A phenylalanine stands out from a helix of the target, a DUF952 domain-containing protein from Chlorarachniophyceae, and the CDR2 of a 112-residue nanobody gathers around it. Every structure and binding change described here is a computational prediction, not an observation.

Target: MAQKQEIIYHMLEKKEWAACEGKEYYPKTYKQDGFTHATGEAKFLIKIANMFYKESKEEWVCIAIDTNKLKAEVKWEAPAPVGNKKGDESEPKVLFPHIYGPILHAEVVKVYPIVRCDKGEFLSIEGL

Starting nanobody: EVQLVESGGGLVQAGGSLRLSCVASGIGANLALMAWYRQPPGNERDWVATIYFTMTKYADSVKGRFTVSRDNAKNTLYLQMNSLEPEDTATYYCWDPLREIWGQGTLVTVSS

The two are predicted to dock like this:
Amino acid sequence: MAQKQEIIYHMLEKKEWAACEGKEYYPKTYKQDGFTHATGEAKFLIKIANMFYKESKEEWVCIAIDTNKLKAEVKWEAPAPVGNKKGDESEPKVLFPHIYGPILHAEVVKVYPIVRCDKGEFLSIEGL
Amino acid sequence: EVQLVESGGGLVQAGGSLRLSCVASGIGANLALMAWYRQPPGNERDWVATIYFTMTKYADSVKGRFTVSRDNAKNTLYLQMNSLEPEDTATYYCWDPLREIWGQGTLVTVSS
């Protein structure tokens, strides 16, 4: 089954998204990575957030990006081949969307608050 | 079905180094988001390190001594452990958070 989807998801600090209204948005990791990380499955964001961002004191949001509106190129890429039996290429690969370029507010169809508990754990994406 | 198999454990003297491997296999396997945990004898499983594409994060107890990395061509996750201490003695597990599967573990014993 294809992993490519019309809507892909990215998380960032609420302040960060607000600060880029009318401007191009690049995440802080863009210079290092050369692209923006996104996912076709929003549930991954909560797992990633809890592994990387629990110490953050900020409010976070999930942006839903319409790939048909997005001007930057999206490449669906795998980090490694599956089926480690000497390069068996017949098995499905899990692909993640990488955004090569900025994201604009007009390209985002919905912004969802991310719910956290008092201790900093990320719990859910409100509305998803 | 994804399977994770750890290797590289063994007995090492304090101050030494080891490199652990975790090979992922099966339909849908990938190493985009992976973690290492360890379970000291008689204790609960503790988080050690996480890797997500190029981002890494480490438990304070191992920061600066352990390095997680990935070899995409070999479908293998690594944990390079340097400056080992007796407190690092544990069974080390790789963990796929998205599929919620564990490997079988590999034992590391650090002698003083």
């Amino acid at each position: 089954m294809a992993q490519k989807q019309e809507i892909i998801y990215h998380m960032l600090e609420k302040k960060e998204w607000a600060a880029c209204e009318g401007k191009e948005y690049y995440p802080k990791t863009y210079k290092q990575d050369g692209f923006t990380h996104a996912t076709g499955e929003a549930k991954f964001l909560i797992k990633i957030a809890n592994m990387f961002y629990k110490e953050s004191k900020e409010e976070w949001v999930c942006i839903a990006i319409d790939t048909n509106k997005l001007k930057a190129e999206v490449k669906w890429e795998a980090p490694a081949p599956v089926g480690n039996k000497k390069g068996d290429e017949s098995e499905p690969k899990v692909l993640f969307p990488h955004i090569y370029g900025p994201i604009l507010h007009a390209e985002v169809v919905k912004v969802y608050p991310i719910v956290r508990c008092d201790k900093g754990e990320f719990l859910s994406i409100e509305g998803l | 079905e994804v399977q994770l198999v750890e290797s590289g454990g063994g007995l090492v003297q304090a101050g030494g180094s080891l490199r652990l491997s975790c090979v992922a296999s099966g339909i849908g396997a990938n190493l985009a988001l992976m973690a290492w945990y360890r379970q000291p004898p008689g204790n609960e499983r503790d988080w050690v390190a996480t890797i997500y594409f190029t981002m890494t994060k480490y438990a304070d107890s191992v920061k600066g001594r352990f390095t997680v990395s990935r070899d995409n061509a070999k479908n293998t996750l690594y944990l390079q452990m340097n400056s080992l201490e007796p407190e690092d003695t544990a069974t080390y597990y790789c963990w796929d958070p998205l599929r919620e599967i564990w490997g079988q573990g590999t034992l590391v014993t650090v002698s003083s």

Numbering runs sequentially along each chain and follows no antibody scheme. Every swap is made in the binder, on the best design so far, called the template.

Problem. P97 in CDR3 rests against target M51, and its backbone hydrogen-bonds to target K47. Assume P97R is introduced. Is binding predicted to drop?

Solution. Yes, it is predicted to drop sharply. The mutant finds no reliable pose, so contacts cannot explain the loss, though a long, positive side chain may fit poorly beside target K47.

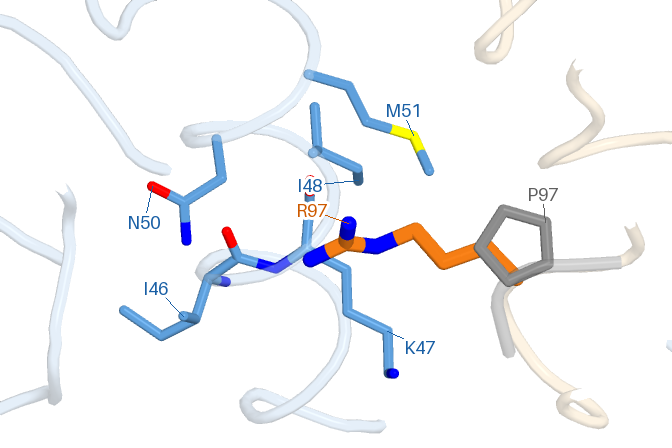
P97R laid onto the earlier pose, with the old side chain gray, the new one orange, and target residues including K47 and M51 blue. These views use one predicted model apiece and draw its polar contacts as dashes; the text counts only contacts that most of the models share.

Problem. The same proline, against target K47 and M51, becomes alanine. Is P97A predicted to improve binding, or is it a liability?

Solution. It greatly improves predicted binding, and this mutant becomes the template. A97 only grazes target K47, but binder L33 gains target K47 and I48, and binder L98 reaches target F96. Removing the rigid ring probably lets these leucines settle in.

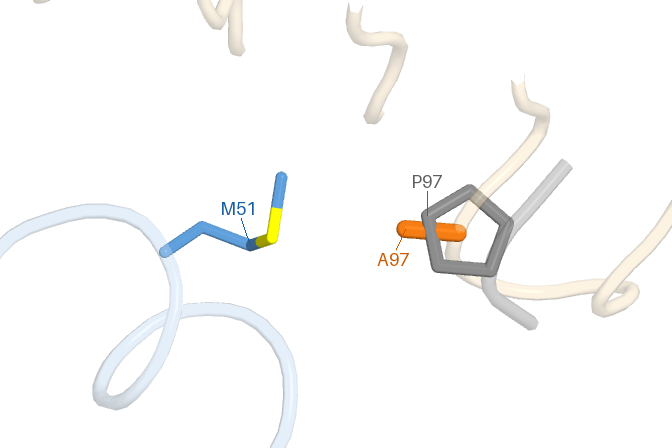
P97A beside target M51.

Problem. L31 in CDR1 just brushes target P79. Would an L31I mutant beat the template?

Solution. Probably not; they are predicted to be even. Isoleucine stays equally peripheral. Binder N30 gains a hydrogen bond to the target's V94 backbone while binder F53 loses target F96, changes that may cancel.

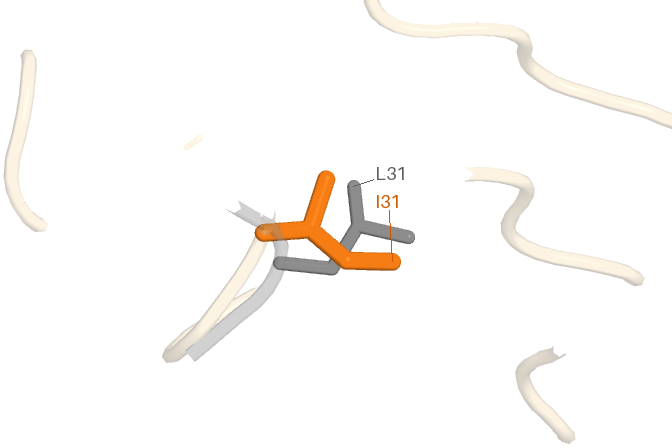
L31I, with the old binder laid onto the new pose.

Problem. A32 in CDR1 sits against target P79 and F96. With A32L, would the complex be more or less stable?

Solution. Less stable, by prediction. Leucine adds target F44, but binder F53 and L98 both lose target F96. The larger side chain seems to crowd out its neighbours.

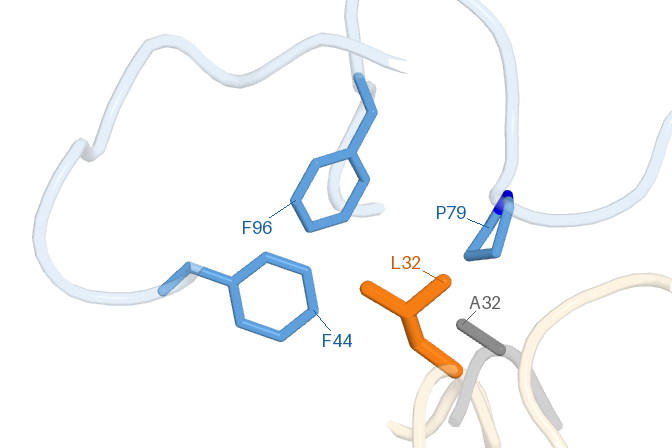
A32L with target F44, P79 and F96.

Problem. F53 in CDR2 contacts target H37, A78, P79, F96 and H98. Does F53Y leave predicted binding unchanged?

Solution. No, predicted binding goes up, and the swap is kept. Tyrosine lies against target F35, H37, P79 and H98 and hydrogen-bonds to that last histidine, while binder T54 gains target Q32. A hydroxyl-bearing ring plausibly suits a pocket that is both aromatic and polar.

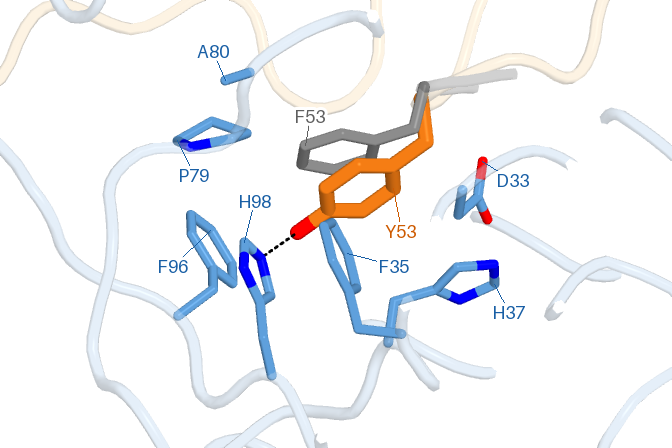
F53Y among target F35, H37, P79, F96 and H98.

Problem. T56 in CDR2 makes only glancing contact with target F52. Is the T56N mutant expected to bind more strongly or more weakly than the template?

Solution. Neither; it is predicted to be about on par. Asparagine hardly engages target F52 either, so the choice between these polar residues probably matters little.

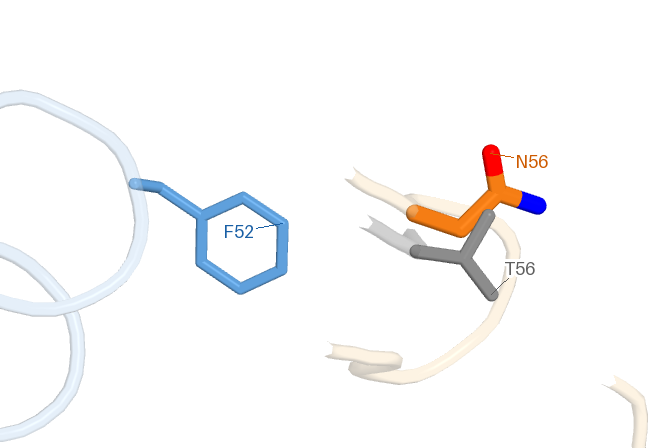
T56N near target F52.

Problem. In the current template, A97 of CDR3 leans on target M51. Assume A97M is introduced. Is binding predicted to drop?

Solution. Yes, the predicted drop is large. Methionine contacts target K47 and M51, and its backbone hydrogen-bonds to that lysine. Binder L98, however, loses its own bond and packing with the lysine, and binder L33 trades target M51 for F44. Bulk here appears to displace useful neighbours.

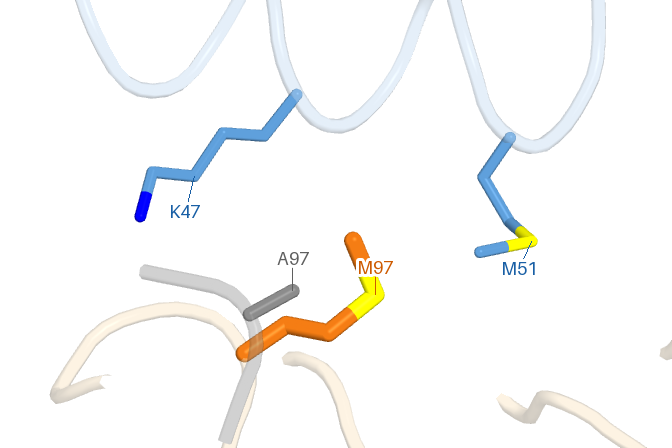
A97M with target K47 and M51.

Problem. I51 in CDR2 scarcely reaches target F52. Is I51P predicted to improve binding, or is it a liability?

Solution. It is a severe predicted liability, leaving no dependable pose. Proline removes a backbone hydrogen-bond donor and restricts the chain, so it may distort the support for binder Y52 and Y53.

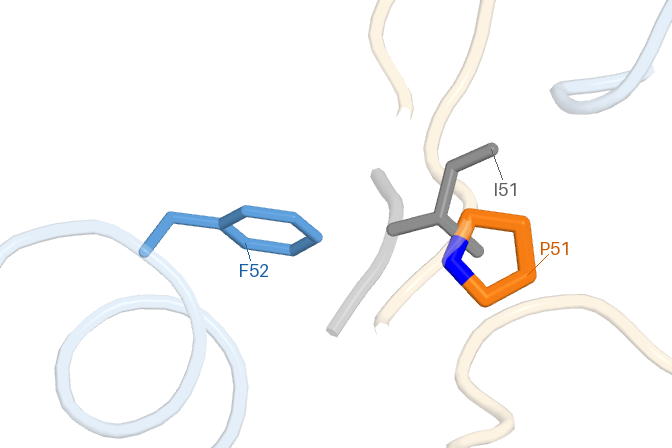
I51P near target F52.

Problem. M55 in CDR2 lies against target T29 and F52. With M55F, would the complex be more or less stable?

Solution. Far less stable, as modelled. The ring keeps both partners and adds target D33 and H37, yet binder T54 loses target Q32 and binder N72 loses target P81. A rigid, nonpolar ring beside an aspartate may fit worse than flexible methionine.

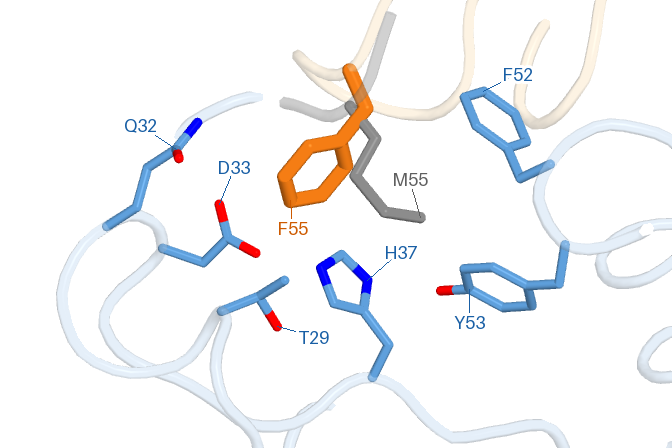
M55F with target T29, D33, H37 and F52.

Problem. T54 in CDR2 touches target Q32 and D33, hydrogen-bonding to the aspartate through both side chain and backbone. Does T54V leave predicted binding unchanged?

Solution. Yes, essentially, and the template stays. Valine gives up the side-chain bond but keeps the backbone bond and adds target T29, while binder N72 loses target P81. Similar shape and extra packing may offset the missing hydroxyl.

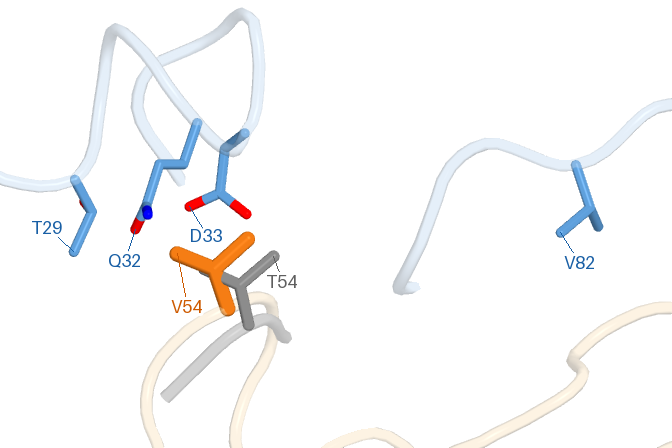
T54V with target T29, Q32 and D33.

Problem. Y52 in CDR2 nestles among target H37, I48 and F52. Is the Y52A mutant expected to be a stronger or weaker binder than the template?

Solution. Much weaker, by prediction, with no trustworthy pose. A methyl group presumably cannot fill the space the ring occupies.

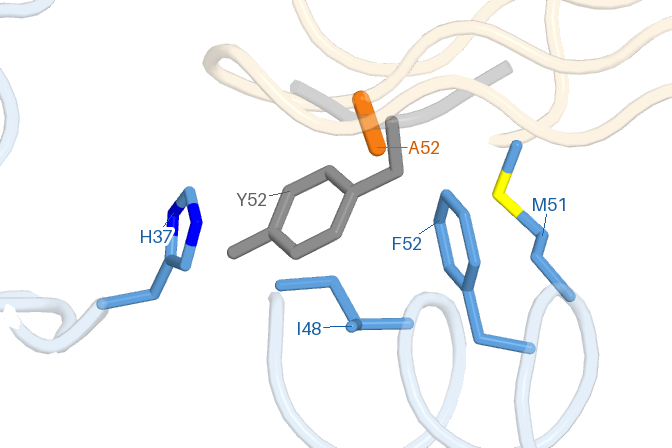
Y52A with target H37, I48, M51 and F52.

Problem. Y53 in CDR2 meets target F35, H37 and P79 and hydrogen-bonds to target H98. Assume Y53R is introduced. Is binding predicted to drop?

Solution. Yes, it is predicted to fall steeply, and no convincing pose emerges. Arginine can donate hydrogen bonds, but this pocket seems to need the aromatic ring that phenylalanine and tyrosine share.

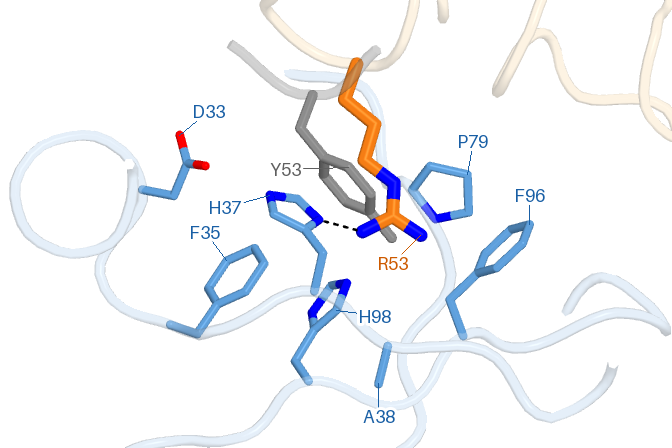
Y53R among target D33, F35, H37, P79 and H98.

Problem. L98 in CDR3 contacts target F44, K47 and F96, with a backbone hydrogen bond to the lysine. Is L98F predicted to improve binding, or is it a liability?

Solution. It improves predicted binding and joins the template. Phenylalanine keeps those packing partners and adds target I48, though the backbone bond goes. Binder Y53 gains target A80 and binder R70 bonds to the target's P79 backbone, while binder N72 and A97 ease off target P81 and M51, respectively. The ring probably fills this hydrophobic patch more fully.

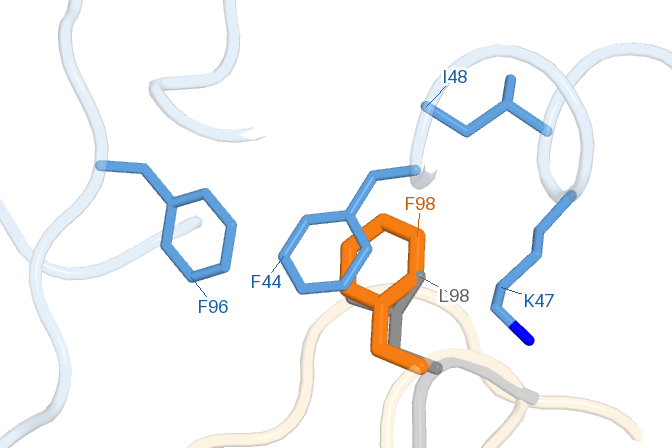
L98F with target F44, K47, I48 and F96.

Problem. A97 in CDR3 now only skims target K47 and M51. Would an A97L mutant beat the template?

Solution. Probably not; it is predicted to fall short. Leucine presses on target M51 and makes a backbone bond to target K47. Binder W47 gains that methionine, but binder L33 loses it, and binder R70 loses its bond to target P79. Again, size here seems to cost contacts elsewhere.

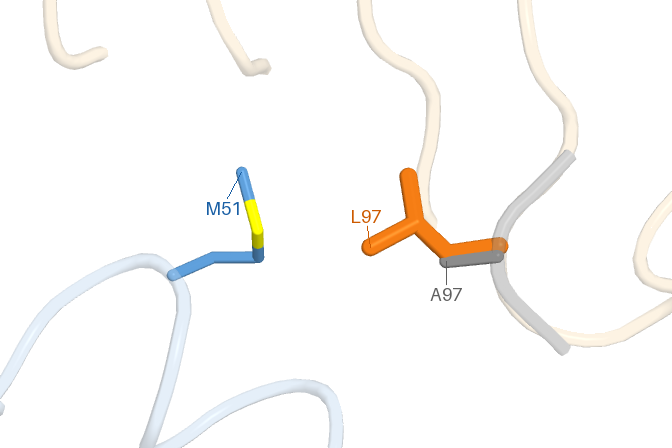
A97L beside target M51.

Problem. G28 in CDR1 lightly touches target P92, K93 and V94. With G28Y, would the complex be more or less stable?

Solution. Less stable, as computed. Tyrosine rests on target P92, but binder Y53 loses target A80 and binder R70 loses its bond to target P79. Replacing flexible glycine may shift how the binder sits.

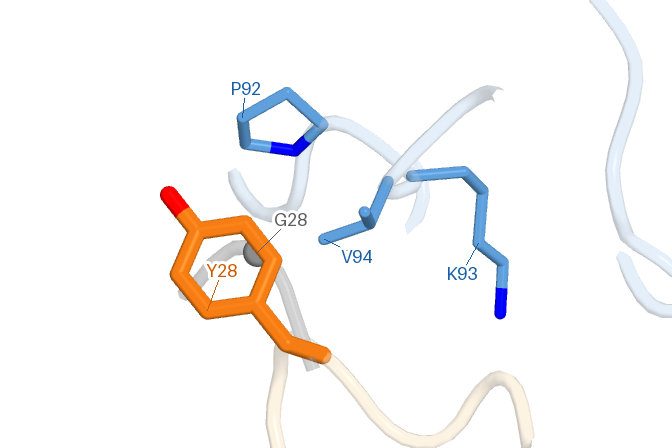
G28Y with target P92, K93 and V94.

Problem. N30 in CDR1 contacts target P79 and hydrogen-bonds to the target's V94 backbone. Does N30H leave predicted binding unchanged?

Solution. Yes, about unchanged, so the swap is not kept. Histidine lies against both residues without the hydrogen bond, suggesting that packing can stand in for it.

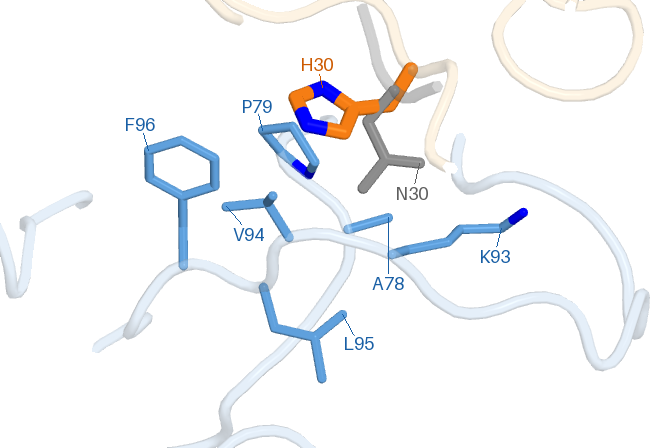
N30H with target P79, V94 and their neighbours.

Problem. G26 in CDR1 has no consistent contact with the target. Is the G26W mutant expected to be a stronger or weaker binder than the template?

Solution. Far weaker, by prediction. Tryptophan reaches target E91, and binder I27 and A97 gain target G87 and M51, respectively. However, binder A32 loses target F96, binder Y53 loses target A80, and binder T54 loses its backbone bond to target D33. Bulk at the rim may lever the binder away from the centre.

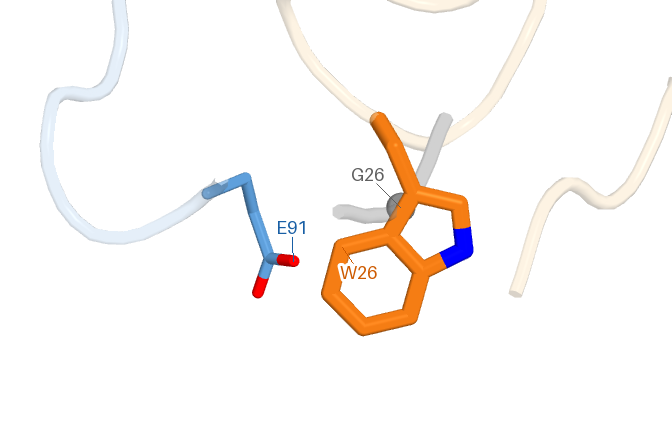
G26W beside target E91.

The best design carries P97A, F53Y and L98F. It is predicted to bind far better than the start, through a confidently modelled interface.

Final nanobody: EVQLVESGGGLVQAGGSLRLSCVASGIGANLALMAWYRQPPGNERDWVATIYYTMTKYADSVKGRFTVSRDNAKNTLYLQMNSLEPEDTATYYCWDAFREIWGQGTLVTVSS

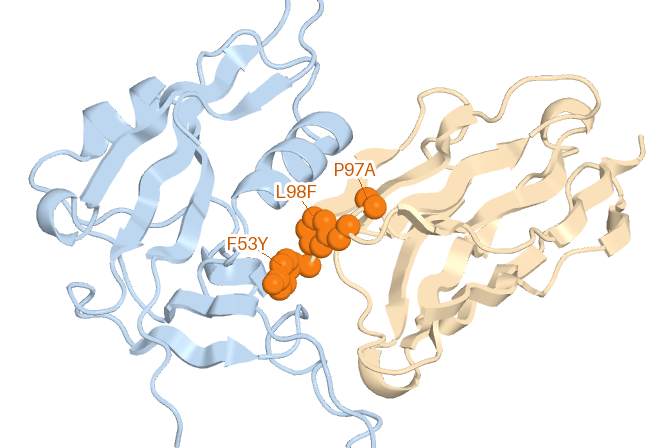
The final complex, with the target pale blue, the binder pale orange, and side chains that differ from the start as orange spheres.

Against this target, the predictions favor aromatic anchors: binder Y52 against target H37, I48 and F52; binder Y53 in the histidine-lined pocket, hydrogen-bonded to target H98; and binder F98 against target F44, K47, I48 and F96. Around them, hydrophobic L33 of the binder covers target I48 and M51, and its flexible M55 lies on target F52. Binder K57 and E100 form salt bridges with target E55 and K47, respectively, though no swap tests their value.

The predictions also favor keeping the binder small beside these anchors, with alanine at 32 and 97 and glycine at 26 and 28. Positions 30, 31, 54 and 56 tolerate the modest swaps tried. Disfavored are proline at 51, phenylalanine at 55, loss of the ring at 52 or 53, and added bulk that wins its own contacts at its neighbours' expense.